Engineer: A leucine flanked by glycines sits in a loop of our target, a bacterial DUF1842 domain-containing protein. Our antibody Fv is modelled against that loop and the neighbouring strands.

Target: MSTQSNLAGAYLAQGTIGNVGMPGAPIVHFSFVVVPSQHKVSGAVQITQATENGNYSGQVTGTLYATGLGNVTQIVAVKGTIHSEGVMPIEIPFEAHLAIDGSWNGTGGFSYANTHVESVPVTSK

Starting design: VH: QITLKESGPTLVKPTQTLTLTCTVSGFSLADFMINWIRQPPGKALEWLGVIFQIGVALYNAAFMSRLTITKDNSKNQVVLTMNNMDPVDTATYYCARKDELIKRLSLAYWGQGTLVTVSS VL: DIQMTQSPSSLSASVGDRVTITCKASQDISDWLAWYQQKPGKAPKLLIYDASNRLTGVPDRFSGSGYGTDFTFTISSLQPEDIATYFCQQYYDIPLTFGQGTKLEIK

Co-folded model of the target and the binder:
Amino acid sequence: MSTQSNLAGAYLAQGTIGNVGMPGAPIVHFSFVVVPSQHKVSGAVQITQATENGNYSGQVTGTLYATGLGNVTQIVAVKGTIHSEGVMPIEIPFEAHLAIDGSWNGTGGFSYANTHVESVPVTSK
Amino acid sequence: QITLKESGPTLVKPTQTLTLTCTVSGFSLADFMINWIRQPPGKALEWLGVIFQIGVALYNAAFMSRLTITKDNSKNQVVLTMNNMDPVDTATYYCARKDELIKRLSLAYWGQGTLVTVSS
Amino acid sequence: DIQMTQSPSSLSASVGDRVTITCKASQDISDWLAWYQQKPGKAPKLLIYDASNRLTGVPDRFSGSGYGTDFTFTISSLQPEDIATYFCQQYYDIPLTFGQGTKLEIK
Repeated sequence: MSTQSNLAGAYLAQGTIGNVGMPGAPIVHFSFVVVPSQHKVSGAVQITQATENGNYSGQVTGTLYATGLGNVTQIVAVKGTIHSEGVMPIEIPFEAHLAIDGSWNGTGGFSYANTHVESVPVTSK
Repeated sequence: QITLKESGPTLVKPTQTLTLTCTVSGFSLADFMINWIRQPPGKALEWLGVIFQIGVALYNAAFMSRLTITKDNSKNQVVLTMNNMDPVDTATYYCARKDELIKRLSLAYWGQGTLVTVSS
Repeated sequence: DIQMTQSPSSLSASVGDRVTITCKASQDISDWLAWYQQKPGKAPKLLIYDASNRLTGVPDRFSGSGYGTDFTFTISSLQPEDIATYFCQQYYDIPLTFGQGTKLEIK
């Protein structure tokens, strides 16, 4: 008899990836549903950037694994498709990785279009 | 039987790029992370980085600008690439893995190591 | 980075002696510490994990203790085959860092 116990252990993780407060830096805002027992992460990202046509949003899915470390306890990788928030929506691939503690604070990186950002803070809301 | 074996050049000239391969057997790279560690002659071990099951790597910040770790699960290979080698990078290079029953990142299985000499 | 300061740097002892090696972390690492043995020309061998747990197959003359910043590794009765260099290693945070090592010799 199977159960829905993994749904009872699911939680919401929200935060940012990026150098918040640095002018012109792209910032990924995430809202993820995490199911640790299944190693699953899914949810939404929104990218904001104070440049022309710098905003995107979309859905991602991915995985979460324990690192075996005491501080950076989790590694997360997500992929998906995002679209521009401008006049003509353009769909592009997005990927991100996070190296974080149990409260979802740490470091990460992401790529979309011709942008690759690495070694920036992950900060929980 | 779990084995790891490092292979690659034993002599590299300054400024050249080092490429080392860790070939594994007895387990799947889809299930285990692989660490790279080096030991300069007569000195302490230095952790270089780790590549996780999902293909994401974390690096020691001291090497991060010139270090890349990648893998190919189908070939049972993890590859370390280090740019702009200098004589101070002369060391024995190891790949290593944690025990399957221990949750934390203590390193139970090591390759035999390969000495890389960086000189003119 | 978390610095691991190991002492002594070298040590001579007789067969049957109790040997003690210490390791100090520059910040609290709880029990996230391992001890390794390394013989010349060989890769390190894990002996103790999580500060005090022996890996399966490691002789019971080897033990570890400590919590927080101060850790001790003990060989209760030194054997000739224990000639090696011993290292502590923290795995609380990246970069993983190692002690400089203690070279152990038999008198």

Analyst: The structures are computer models, and every effect on binding is predicted from them rather than measured. H: and L: mark the antibody's heavy and light chains, each numbered sequentially, while target residues have no prefix.

Engineer: In the first trial, does I to V at position H:54 cost us anything in binding?

Analyst: No, predicted binding holds, and the starting design remains the current lead. In CDR-H2, H:I54 rests against strand residues Y65, I75, V76 and A77. The shorter valine keeps Y65 and A77, and H:Q53 now meets Y65 too, so the extra reach seems dispensable.

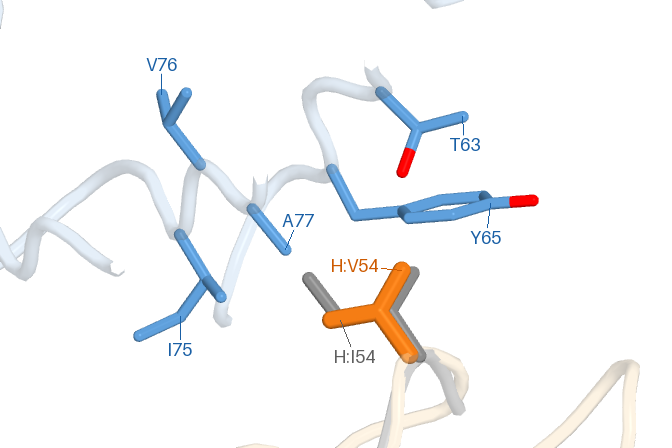
I to V at position H:54 is shown near Y65, I75, V76 and A77, with the old side chain gray, the new one orange and target residues blue. In every panel, a dashed line is a polar contact in that particular model; the discussion ignores those that don't recur across predictions.

Engineer: Would L to V at position H:105 be a gain or a loss for binding?

Analyst: A predicted loss. Either residue in this CDR-H3 position lies against G68 and L69 and forms a backbone hydrogen bond with G68, so the contacts don't explain it. Perhaps a short side chain branching next to the backbone fits this loop less comfortably.

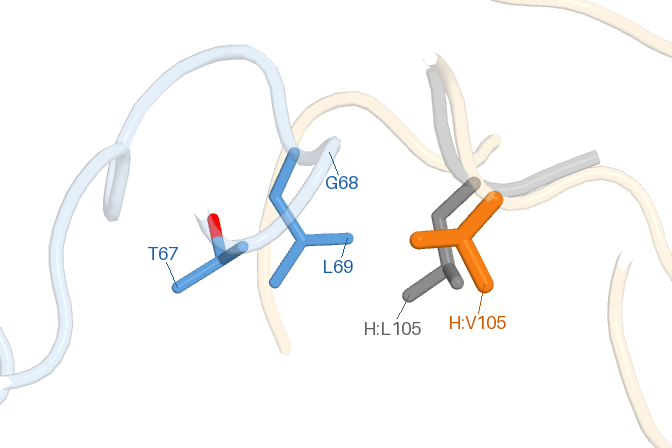
L to V at position H:105 is shown with T67, G68 and L69.

Engineer: Is W to Y at position L:32 likely to harm binding?

Analyst: No, it is predicted to help, and it enters the current lead. Both rings cover L69 and G70 from CDR-L1. Glycine leaves its backbone accessible to a flat ring, and the smaller tyrosine may settle there more easily, though its partners are unchanged.

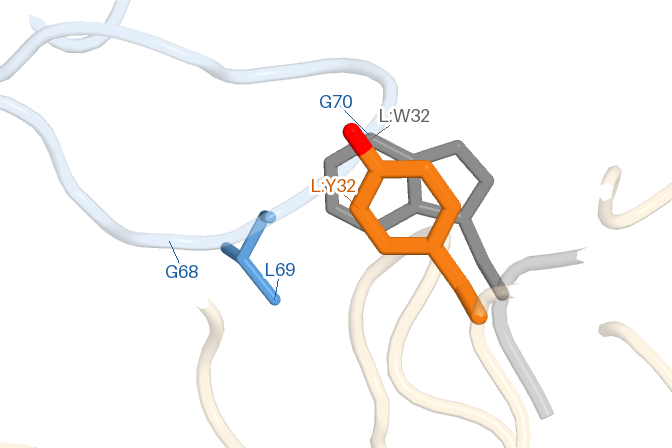
W to Y at position L:32 is shown with G68, L69 and G70.

Engineer: Does I to L at position L:94 cost us any binding?

Analyst: No cost is predicted, but no gain either, so isoleucine stays. Both isomers offer L69 a hydrophobic contact from CDR-L3, and their different branching appears to matter little.

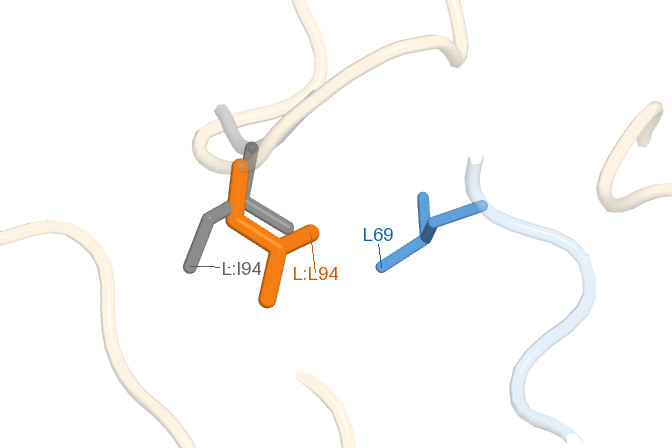
I to L at position L:94 is shown beside L69.

Engineer: Would A to V at position H:57 be a gain or a loss?

Analyst: Neither, by prediction, so alanine stays. This CDR-H2 position has no lasting contact with the target in either form. Next door, H:V56 lets go of H97 and H:L58 of A99, without an evident penalty.

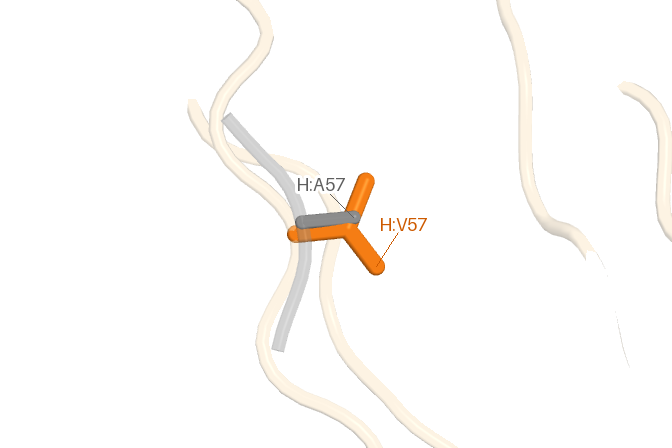
A to V at position H:57 is shown with no target residue close enough to draw.

Engineer: Is Y to S at position L:92 likely to be harmful?

Analyst: Yes, binding is expected to weaken. In CDR-L3, L:Y92 nestles against G70 and N71 while hydrogen bonding to them, backbone to backbone. Serine keeps the bonds but loses the packing, and a new backbone bond from L:Y91 to G70 does not make up for it. That suggests the side chain's bulk matters.

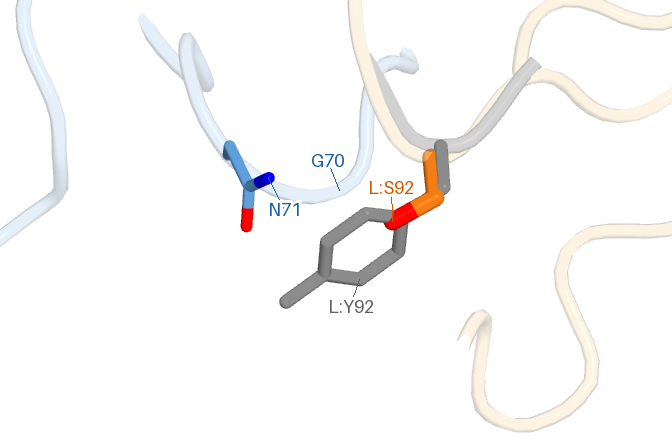
Y to S at position L:92 is shown with G70 and N71.

Engineer: Does L to W at position L:96 cost us anything?

Analyst: Yes, the predicted loss is large. This CDR-L3 leucine only grazes L69. With tryptophan, the antibody cannot be placed reliably on the target, so there are no new contacts to interpret. The big ring may crowd the region where the heavy and light chains meet.

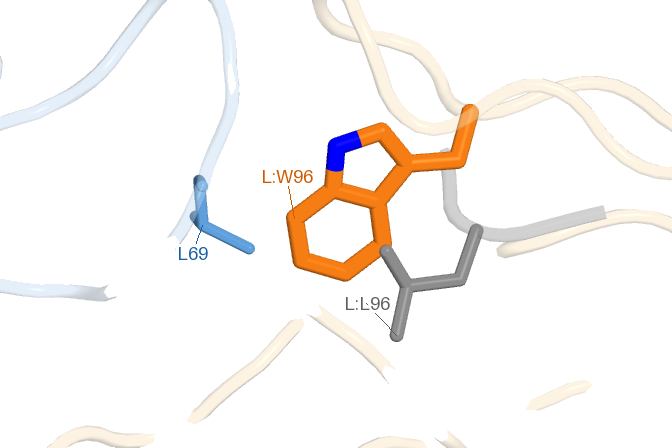
L to W at position L:96 is shown beside L69.

Engineer: This trial combines M to H at position H:33, F to Y at position H:52, Y to L at position L:32 and Y to T at position L:92. Gain or loss?

Analyst: A computed loss. H:H33 gives up methionine's faint contact with A66 and T67. L:L32 loses L69 and only skims G70, while L:T92 keeps the backbone bonds to G70 and N71 without the packing.

There are additions too. H:Y52 stays against T67 and I75 and gains a hydrogen bond to the T67 backbone. H:R104 meets G68 and bonds to the L69 backbone, and L:Y91 makes a backbone bond with G70. Losing aromatic cover on the loop may outweigh all this, but no replacement can be singled out.

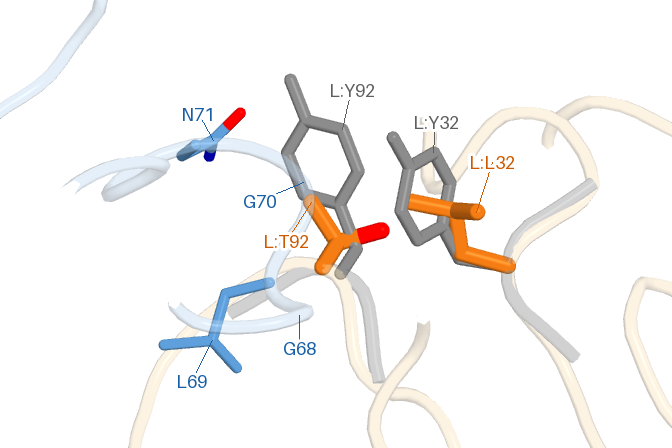
Y to T at position L:92 and Y to L at position L:32 are shown with G68, L69, G70 and N71.

Engineer: With L:Y32 now in the current lead, is I to V at position H:54 likely to be harmful?

Analyst: No, it is again predicted to be neutral, and isoleucine stays. Valine holds Y65 and A77 while releasing I75 and V76, supporting the idea that this position tolerates a little less bulk.

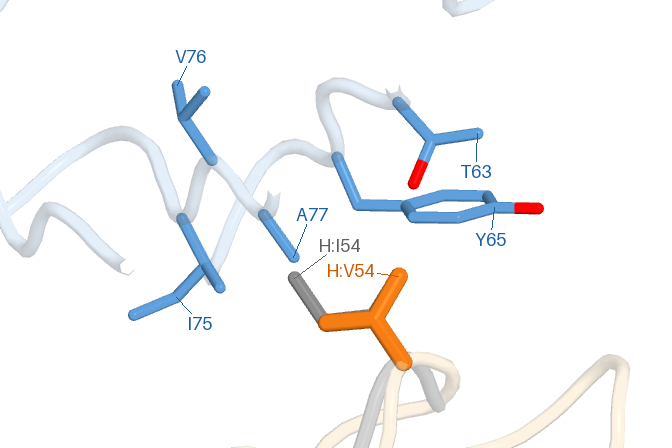
I to V at position H:54 is shown with Y65, I75, V76 and A77.

Engineer: Do we lose binding by combining M to K at position H:33, I to V at position H:54, K to P at position H:103 and I to V at position L:94?

Analyst: Yes, modelled binding drops. H:K33 leans on T67, which methionine only brushes, and H:V54 again loses I75 and V76. H:P103 skims G68 as lysine does, and L:V94 scarcely reaches L69. Since H:V54 is neutral alone, suspicion falls on the new charge in CDR-H1, a stiffened CDR-H3 or the thinner cover on L69. This trial cannot separate them.

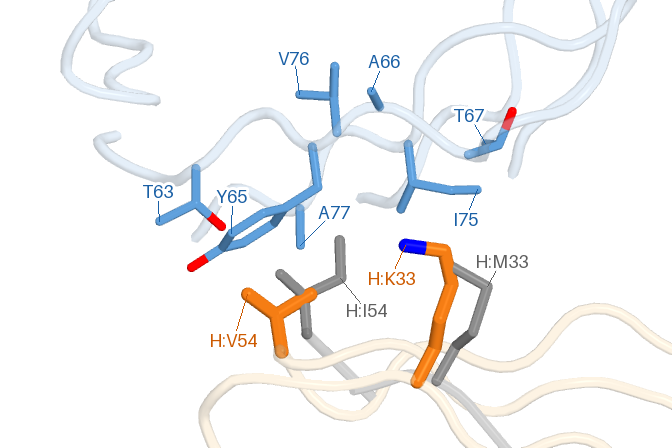
I to V at position H:54 and M to K at position H:33 are shown with Y65, A66, T67, I75, V76 and A77.

Engineer: Would L to Y at position H:58 be a gain or a loss?

Analyst: A loss, according to the prediction. This CDR-H2 leucine sits against A99. Tyrosine keeps that, reaches I75 and hydrogen bonds to H97, but H:I54 loses V76 and H:V56 loses I75. The larger ring may win its contacts by unsettling its neighbours.

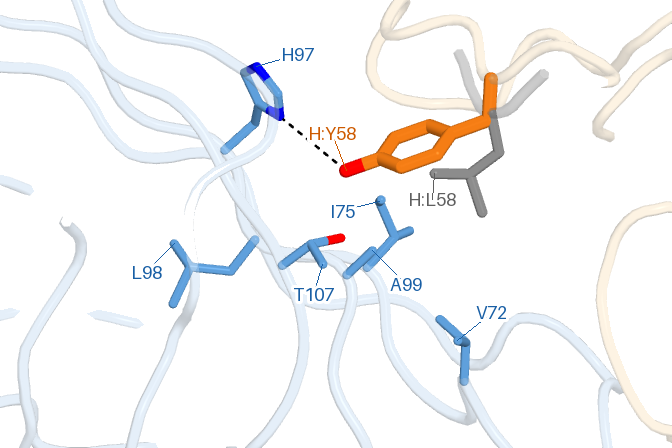
L to Y at position H:58 is shown with V72, I75, H97 and A99.

Engineer: Is L to M at position H:105 likely to hurt binding?

Analyst: No, a benefit is predicted, and methionine joins the current lead. It keeps the backbone bond to G68 and the contact with L69, though it no longer lies closely against G68 in this model. No new contact explains the gain. A long, flexible side chain may adapt better to L69, which would also fit valine's poorer result.

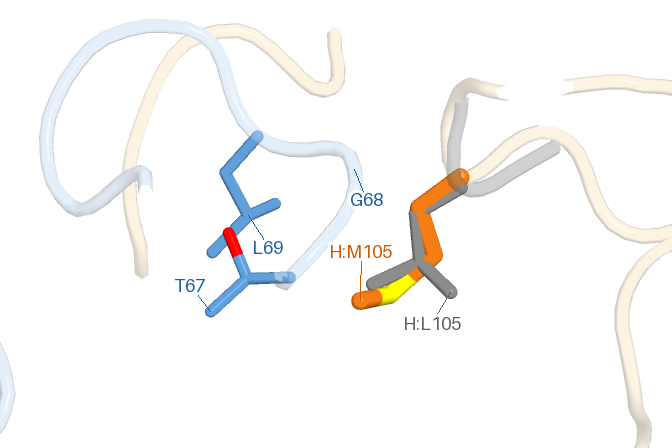
L to M at position H:105 is shown with T67, G68 and L69.

Engineer: Does L to F at position L:55 cost us anything?

Analyst: No, computed binding holds, and leucine stays. Neither residue engages the target steadily from this CDR-L2 position, so the ring presumably has nothing to contribute.

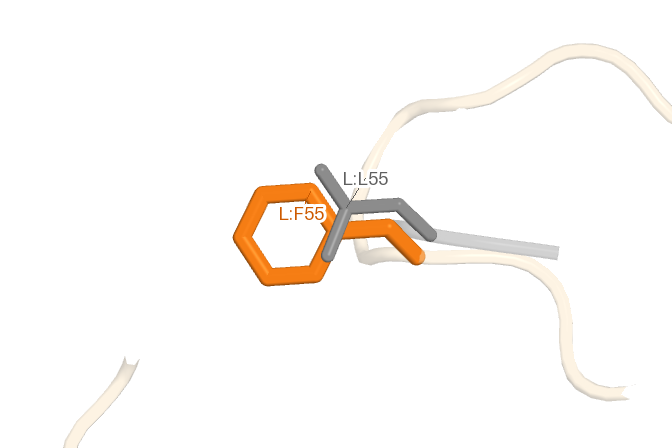
L to F at position L:55 is shown with no target residue near enough to draw.

Engineer: Would L to I at position H:58 be a gain or a loss?

Analyst: An expected loss. Leucine's close contact with A99 gives way to glancing contacts with I75 and A99. Since the isomers are similarly hydrophobic, shape is the likelier cause, as it may be with tyrosine here.

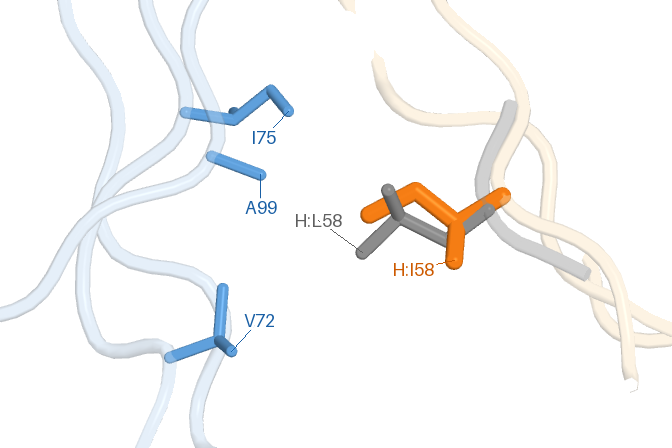
L to I at position H:58 is shown with V72, I75 and A99.

Engineer: Take A to T at position H:30, I to P at position H:54, K to A at position H:103 and S to T at position L:52. Is that combination likely to be harmful?

Analyst: No, it is predicted to be beneficial, and all four enter the current lead. H:T30 brings CDR-H1 into light contact with Y65, which alanine lacks. H:P54 keeps Y65, I75 and A77 but drops V76. H:A103 grazes G68 like the lysine, position L:52 still has no steady partner, and H:L58 loses A99. Proline might stiffen CDR-H2 while preserving a nonpolar face, but the credit belongs to the set.

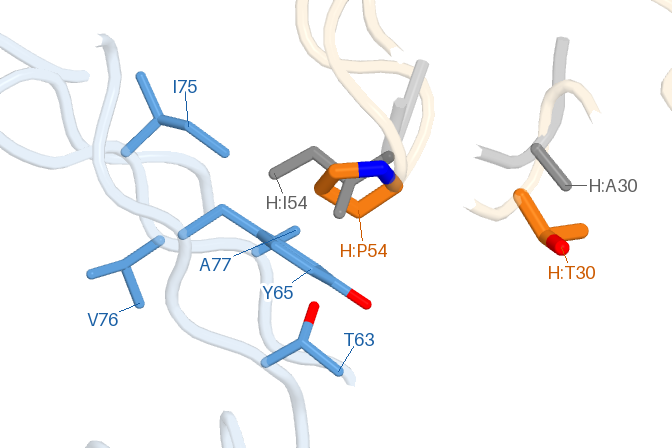
I to P at position H:54 and A to T at position H:30 are shown with Y65, I75, V76 and A77.

Engineer: Does it cost us binding to combine P to G at position H:54, A to V at position H:103, R to A at position H:104 and Y to L at position L:92?

Analyst: Yes, predicted binding falls. H:G54 only brushes T63, Y65 and A77, giving up proline's close fit. Positions H:103 and H:104 remain in marginal contact with G68. L:L92 keeps both backbone bonding and packing with G70 and N71, but L:Y32 loses L69, even as H:M33 settles against T67 and L:I94 against L69. Glycine's flexibility and missing side chain are plausible causes, though nothing here isolates them.

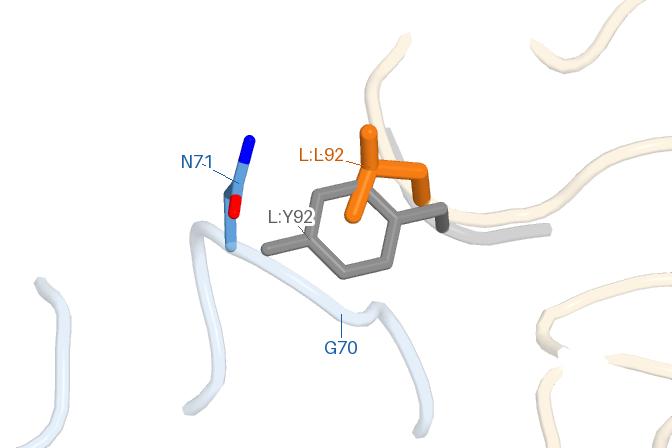
Y to L at position L:92 is shown with G70 and N71.

Engineer: Which design comes out best overall?

Analyst: The current lead, which is predicted to bind far better than the start. It carries L:Y32 and H:M105, plus the jointly introduced H:T30, H:P54, H:A103 and L:T52.

Final design: VH: QITLKESGPTLVKPTQTLTLTCTVSGFSLTDFMINWIRQPPGKALEWLGVIFQPGVALYNAAFMSRLTITKDNSKNQVVLTMNNMDPVDTATYYCARKDELIARMSLAYWGQGTLVTVSS VL: DIQMTQSPSSLSASVGDRVTITCKASQDISDYLAWYQQKPGKAPKLLIYDATNRLTGVPDRFSGSGYGTDFTFTISSLQPEDIATYFCQQYYDIPLTFGQGTKLEIK

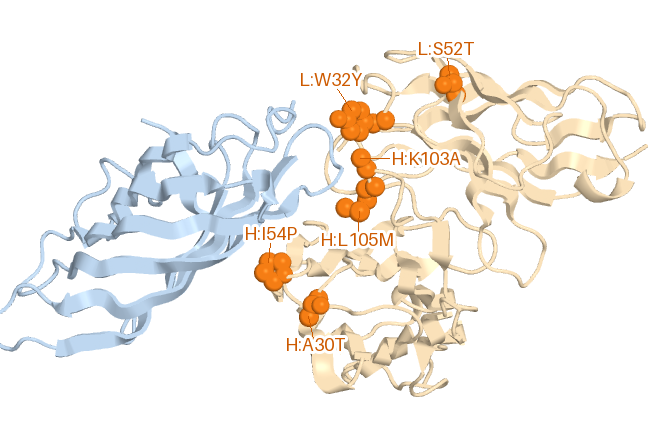
The whole final complex is shown with the target pale blue, the binder pale orange and side chains that differ from the start as orange spheres.

Engineer: What does this target want from a binder?

Analyst: The final interface is modelled with confidence. On the loop from G68 to N71, the predictions favor backbone hydrogen bonds backed by side-chain packing. That means flexible methionine at H:105 against G68 and L69, tyrosine rather than tryptophan at L:32 over L69 and G70, and tyrosine at L:92 along G70 and N71. L:D93 also hydrogen bonds to N71, though no trial varies it.

Toward the strands, they favor a largely nonpolar CDR-H2: H:F52 against T67 and I75, a compact residue such as proline at H:54 against Y65, I75 and A77, and H:V56 against H97, with polar H:Q53 alongside Y65. Leucine is preferred to tyrosine or isoleucine at H:58, despite its lack of close contact in the final model.

The predictions argue against valine at H:105, serine at L:92 and especially tryptophan at L:96. They favor preserving the fit around the loop and strands over adding hydrogen bonds at its expense.